Designing a minibinder against a transcobalamin-like C-terminal domain-containing protein

A phenylalanine on one of the target's strands offers its aromatic ring to the binder, at a site that also includes charged residues and several loops. The target is a transcobalamin-like C-terminal domain-containing protein from Pirellulaceae, and the sequence here may be just one domain of it.

Target sequence: MRQTNTTAGIVLSALLLIGCGTEKVSTTETSQSGATGTVTIEIIPSDGEPLSDSIENVADGATLETVMSQVDVARVTLRGSDTTAFVESIDGLGTTSGQGWTFKVDGEYANQGIGQTQLHPPTTVTWTYGTFE

Starting binder, a helical minibinder of 77 residues: GFEEVKKLLKEAEKVRNDKKKAVKIFKKIEKKIPNLKKEELKEILKRLEELMKHAENFGQPRVYYLILKAEKLIKSQ

Backbone model:
């Protein structure tokens, strides 16, 4: 419903929006990279009830390692730091020869560990305890 | 032996983005480290700790498990 041919400032209120460039909207979203937001942590054990925690005021670009250290809905055991950081256990479900915790960010597999995974709130991180296969 | 485990660790690093191949290699390492001497296990631990720095989300728990296993084997000798 864009009428770009009518360039006579008639669309002034819409020109504040510019209705065509779409760049206005895109540019606005880009310029807010320093904002904070909520990270939702979902925890899905193999046999128990799923848990959820909301970590508020998380800076854009914060690592998942930092966010996981703030989870208090469950006992999260972190090992290592930065490039070696990982979640060893949650609520006593720990790493074995065939089972452990893996995570997705907004439904997508992350190929890096928690110390190298940067988050862009609002976002959801889902932890699943399961087989490493 | 020890040289074979070192070779397997280098191969694991090369295929770290191929989940199925990496899993096969880690399983081979797990089966072979019980046969190593204490000093050989200490060297393998150093290599596993280095590999941990480059392990991806999928690989980190497996490398950690091998570290724990090697530490237990050292204590048992």

All structures and binding effects described here are predicted by computation, and none has been measured in a laboratory.

The phenylalanine is target F86, and in the starting model binder M52, Q60 and Y64 rest against it. Most of the binder's contacting residues lie on helices 3 and 4. Each candidate makes one substitution in the parent sequence, meaning the best design so far, and is compared with it.

1. Here P61L, in helix 4, is examined. It enhances predicted binding to the target. The proline touches target F132, whereas the leucine keeps that contact and also reaches target F86 and G100. The longer hydrophobic side chain probably fills the space between the aromatic rings better, and removing a proline may also suit the helix. L61 joins the parent sequence.

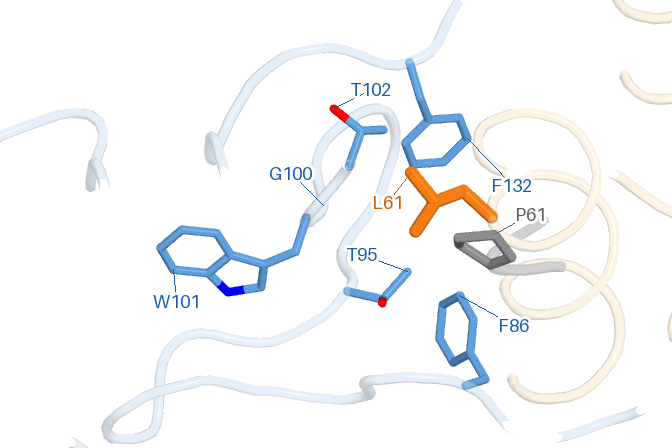
P61L, with the old side chain in gray, the new one in orange, and target residues including F86, G100 and F132 in blue. Dashes in these pictures mark polar contacts in a single prediction; the text goes by what most predictions agree on, which may be fewer bonds.

2. As for R62W, in helix 4, the binder is predicted to end up binding worse. The arginine lies against target F132, while the tryptophan only grazes that residue and target S97. An aromatic ring may seem a natural partner for phenylalanine, but it has to lie at a suitable distance and angle, which this one apparently cannot do. R62 stays.

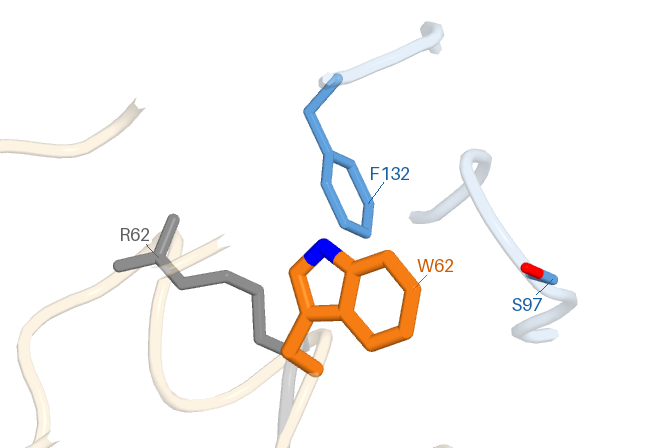
R62W beside target S97 and F132.

3. With K53Y, in helix 3, the modelled hold of the binder on the target loosens. The lysine runs along target T83 and T84. The tyrosine keeps T83 but trades T84 for target Q116. A flexible chain may follow this threonine loop better than a rigid ring does, and K53 is retained.

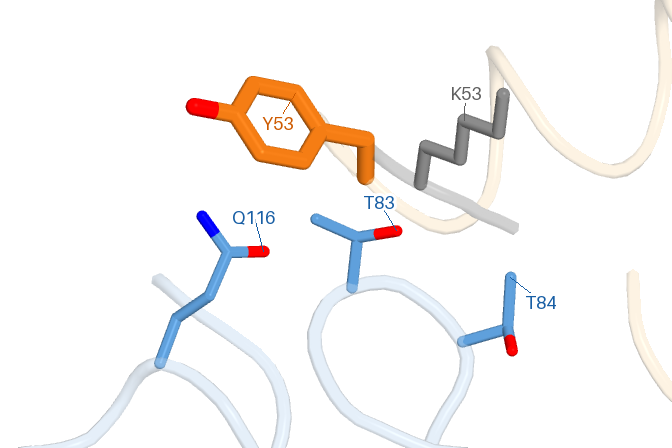
K53Y with target T83, T84 and Q116.

4. With Y64D, in helix 4, the predicted affinity of the binder for the target falls. The tyrosine hydrogen-bonds to target R79 and E88 and lies against them, as well as target F86 and T95. Aspartate keeps only the F86 contact, and the binder shifts, making some new contacts and losing others. It is probably too short to replace the ring, and its charge may be unwelcome near E88. Y64 stays.

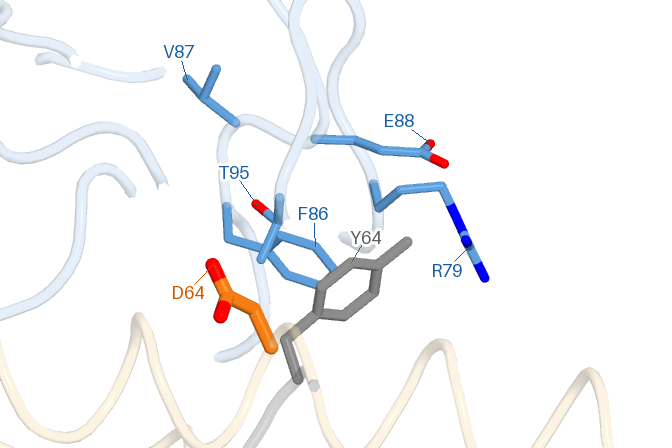
Y64D among target R79, F86, E88 and T95.

5. Here L61M, in helix 4, is examined. Computed binding is essentially unaffected by it. Methionine keeps the leucine's contacts with target F86, G100 and F132 and adds target T95 and T102, while binder N57 loses touch with T102. Either hydrophobic side chain seems to serve, and touching more residues is not automatically a gain. The parent sequence keeps L61.

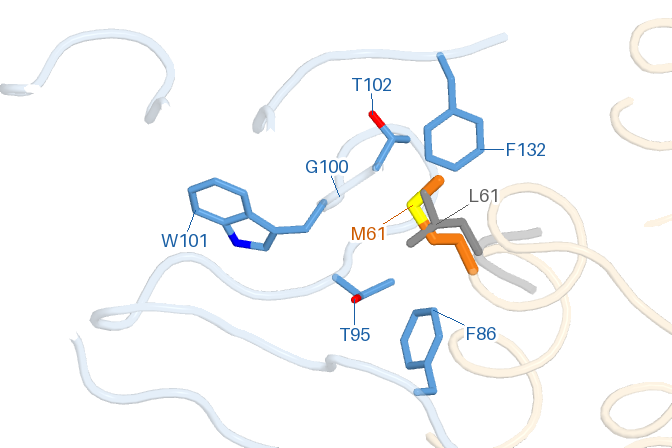
L61M amid target F86, T95, G100, T102 and F132.

6. As for F58L, in helix 4, the binder ends up binding worse in the prediction. The phenylalanine nestles against target T102, Y109 and F132, but leucine only brushes T102. Hydrophobic character alone appears insufficient without the reach and flat face that engage the target's aromatic residues. F58 is kept.

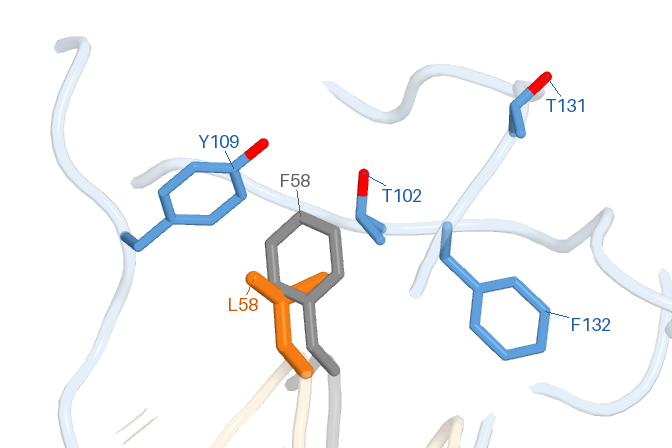
F58L near target T102, Y109 and F132.

7. With K27R, in helix 2, the predicted hold of the binder on the target is about the same. Lysine and arginine each form a salt bridge with target E133, so either positive group seems adequate. A salt bridge also appears between binder E49 and target R79, without a clear overall benefit. K27 remains.

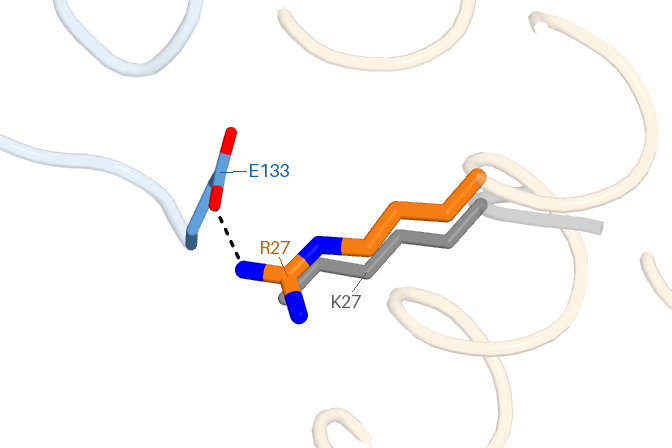
K27R beside target E133.

8. With E71I, in helix 4, the computed affinity for the target falls sharply. The glutamate makes only marginal contact with target R79, yet the isoleucine candidate cannot be placed on the target with any certainty. Losing a favorable charge or exposing a hydrophobic group may contribute, but so light a contact does not explain so large an effect. E71 stays.

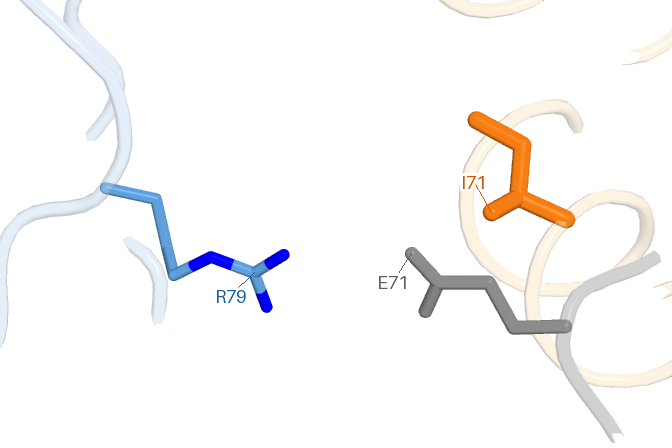
E71I near target R79, with the candidate laid onto the pose of the parent sequence.

9. Here F58W, in helix 4, is examined. It diminishes predicted binding. Where phenylalanine meets target T102, Y109 and F132, tryptophan finds no lasting contact at all. Taken with the leucine result, this suggests that the site selects for shape, with one replacement too small and the other too bulky. F58 is again kept.

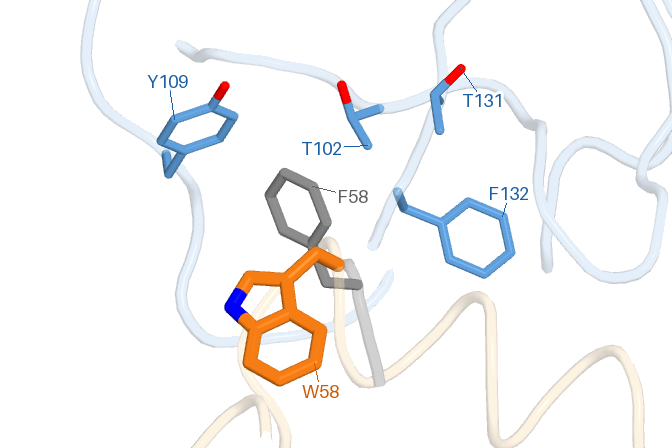
F58W with target T102, Y109 and F132.

10. As for R62Y, in helix 4, the binder is expected to bind worse. Tyrosine rests on target F132 as arginine does, and binder K27 gains packing against target E133. However, binder N57 loses target T102, and binder F58 loses both T102 and target Y109. The ring seems to keep its own contact at its neighbors' expense. R62 stays.

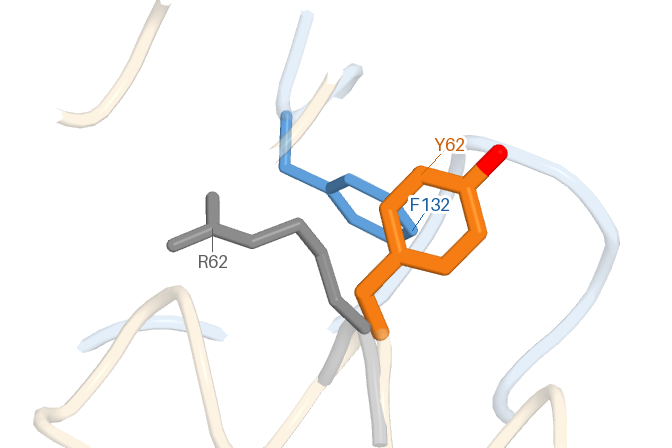
R62Y next to target F132.

11. With M52L, in helix 3, the binder's modelled hold loosens. Methionine spans target T84 and F86, whereas leucine scarcely reaches T84. Binder E56 also loses target N111, and binder Y64 loses its hydrogen bond and packing with target E88. The long, unbranched methionine may help seat the surrounding interface, and it is retained.

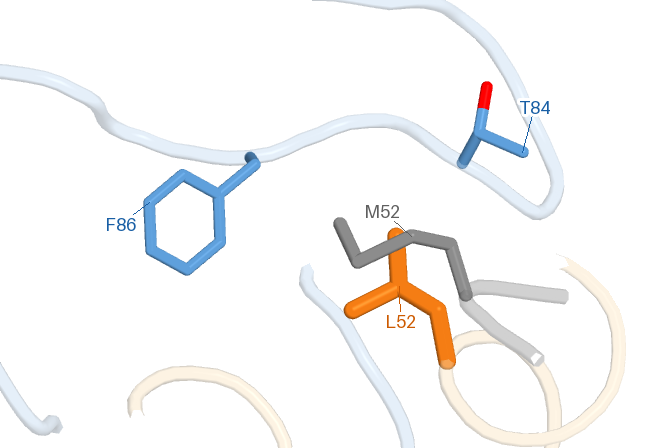
M52L beside target T84 and F86.

12. With A55T, in the loop between helices 3 and 4, predicted affinity falls. Alanine lightly touches target Q112 and G113, and threonine just skims G113, while binder L61 gains a contact with target T102. These small changes do not explain the loss, although a branched side chain might strain the loop. A55 stays.

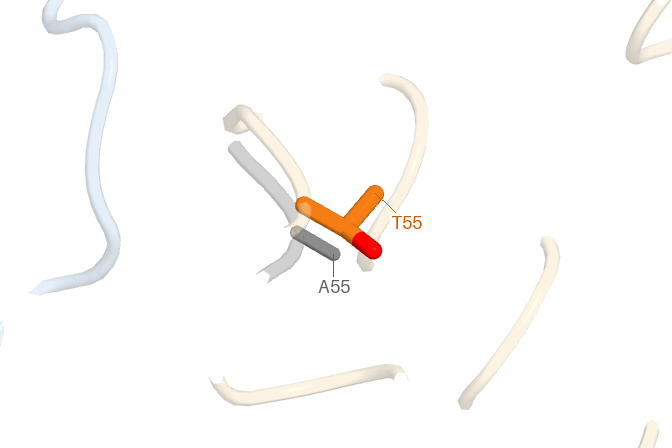
A55T, with no target residue close enough to be drawn.

13. Here E49M, in helix 3, is examined. Predicted binding is little affected by it. The glutamate is only just in reach of target T84, and methionine settles more fully against that residue. Extra packing at what appears to be the rim of the site seems to be worth little. The parent sequence keeps E49.

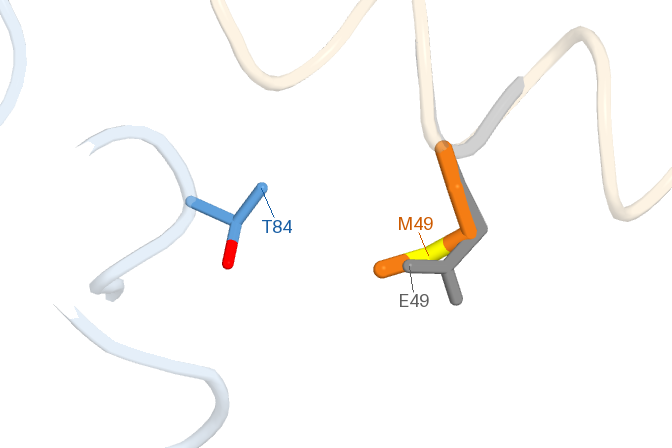
E49M next to target T84.

14. As for N57Q, in helix 4, the binder is predicted to end up binding far better. In the parent sequence, asparagine touches target T102 and F103 and hydrogen-bonds to the F103 backbone. Glutamine gives up T102, keeps the F103 interactions and also bonds to the backbone of target A110. Its extra methylene plausibly lets the amide bridge strand and loop at once. Elsewhere, binder Q60 gains a hydrogen bond to the backbone of target T83, and binder R62 eases away from target F132. Q57 is carried forward alongside L61.

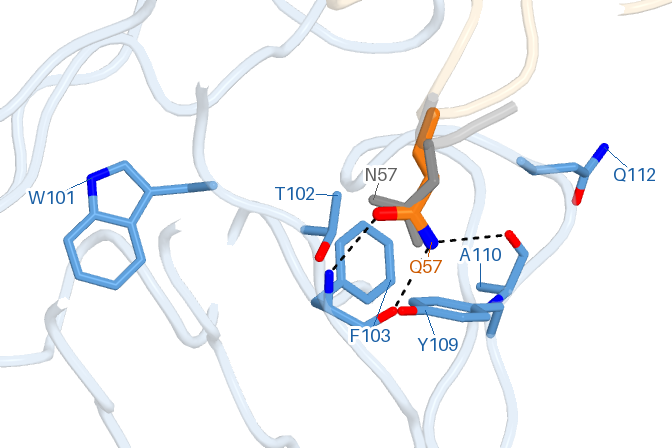
N57Q among target T102, F103, Y109 and A110.

15. With M52I, in helix 3, the computed hold on the target loosens greatly. Isoleucine keeps the methionine's contact with target T84 but misses target F86, and binder Q60 loses its bond to the target T83 backbone. New contacts from binder R62 to target F132 and E133 do not compensate. As with leucine, a shorter, branched chain seems unable to reach F86. M52 stays.

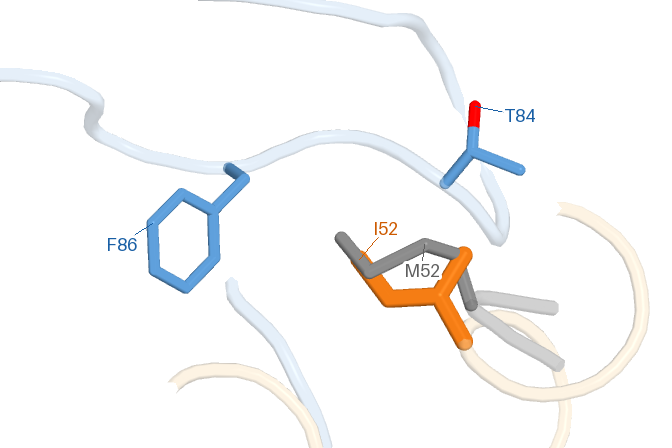
M52I with target T84 and F86.

16. With R62K, in helix 4, the predicted affinity falls steeply. Lysine lies against target F132, which arginine only grazes in the current parent sequence. Yet the binder shifts, its K19 loses packing with target E133, and its Y64 loses the hydrogen bond to target E88. Positive charge alone is evidently not enough. Arginine may help maintain the overall pose, though its direct contacts do not show how. R62 is kept.

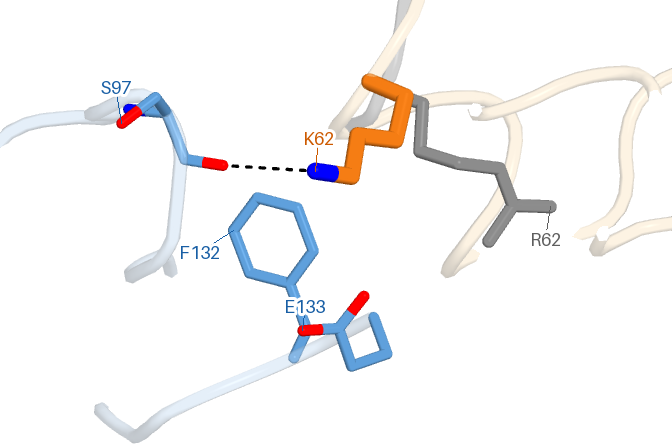
R62K near target S97, F132 and E133.

17. Here G59L, in helix 4, is examined. Modelled binding is diminished by it. Neither residue makes a consistent contact with the target, so the effect is probably indirect. Binder Q57 picks up target T102 and binder R62 picks up target F132, but binder Q60 loses its bond to the target T83 backbone. Added bulk may disturb the start of the helix. G59 stays.

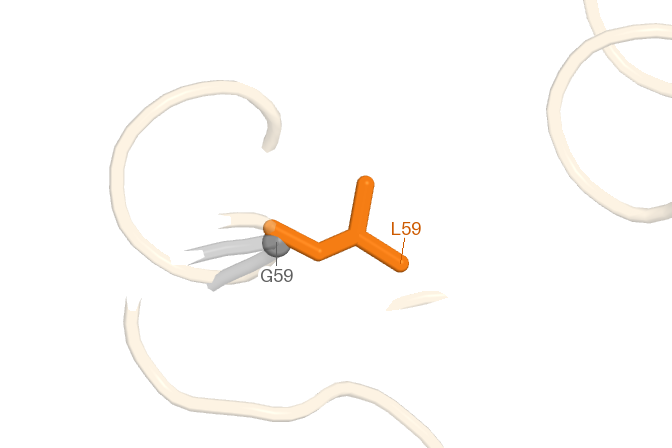
G59L, with no target residue near enough to be shown.

The best design overall is candidate 14, which carries P61L and N57Q. It is predicted to bind far better than the starting binder, and its interface is modelled with confidence.

Final sequence: GFEEVKKLLKEAEKVRNDKKKAVKIFKKIEKKIPNLKKEELKEILKRLEELMKHAEQFGQLRVYYLILKAEKLIKSQ

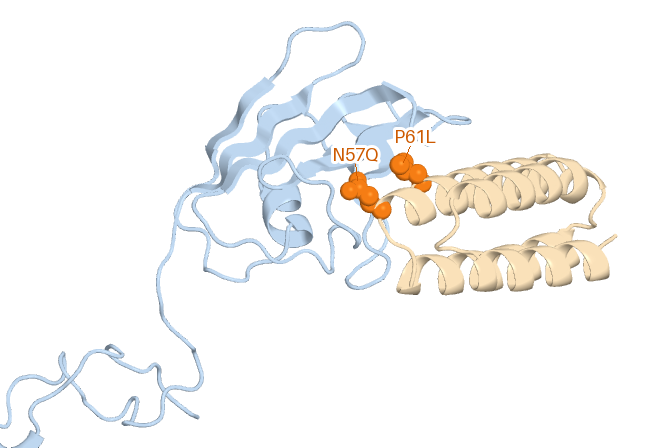
The whole final complex, with the target in pale blue, the binder in pale orange, and the side chains from P61L and N57Q as orange spheres.

The predictions favor a binder that covers target F86 and F132 with well-fitted hydrophobic side chains. On the binder, that means leucine or methionine at 61 to reach both rings, methionine at 52 to span target T84 and F86, and phenylalanine at 58 against target T102, Y109 and F132. They also favor polar groups with enough reach: glutamine at binder 57 for the backbone of target F103 and A110, and tyrosine at binder 64 to lie across target R79 and F86 while bonding to E88. In the final model, binder Q60 bonds to the target T83 backbone and binder E71 forms a salt bridge with target R79.

Around this core, the predictions favor keeping binder K53, A55, G59 and R62, while arginine at 27 and methionine at 49 are tolerated without clear gain. They argue against branched side chains at binder 52, leucine or tryptophan at 58, added bulk at 55 or 59, aromatic rings at 53 or 62, lysine at 62, aspartate at 64 and isoleucine at 71. Even a conservative substitution can change predicted binding greatly, so each is best judged by what happens across the whole interface.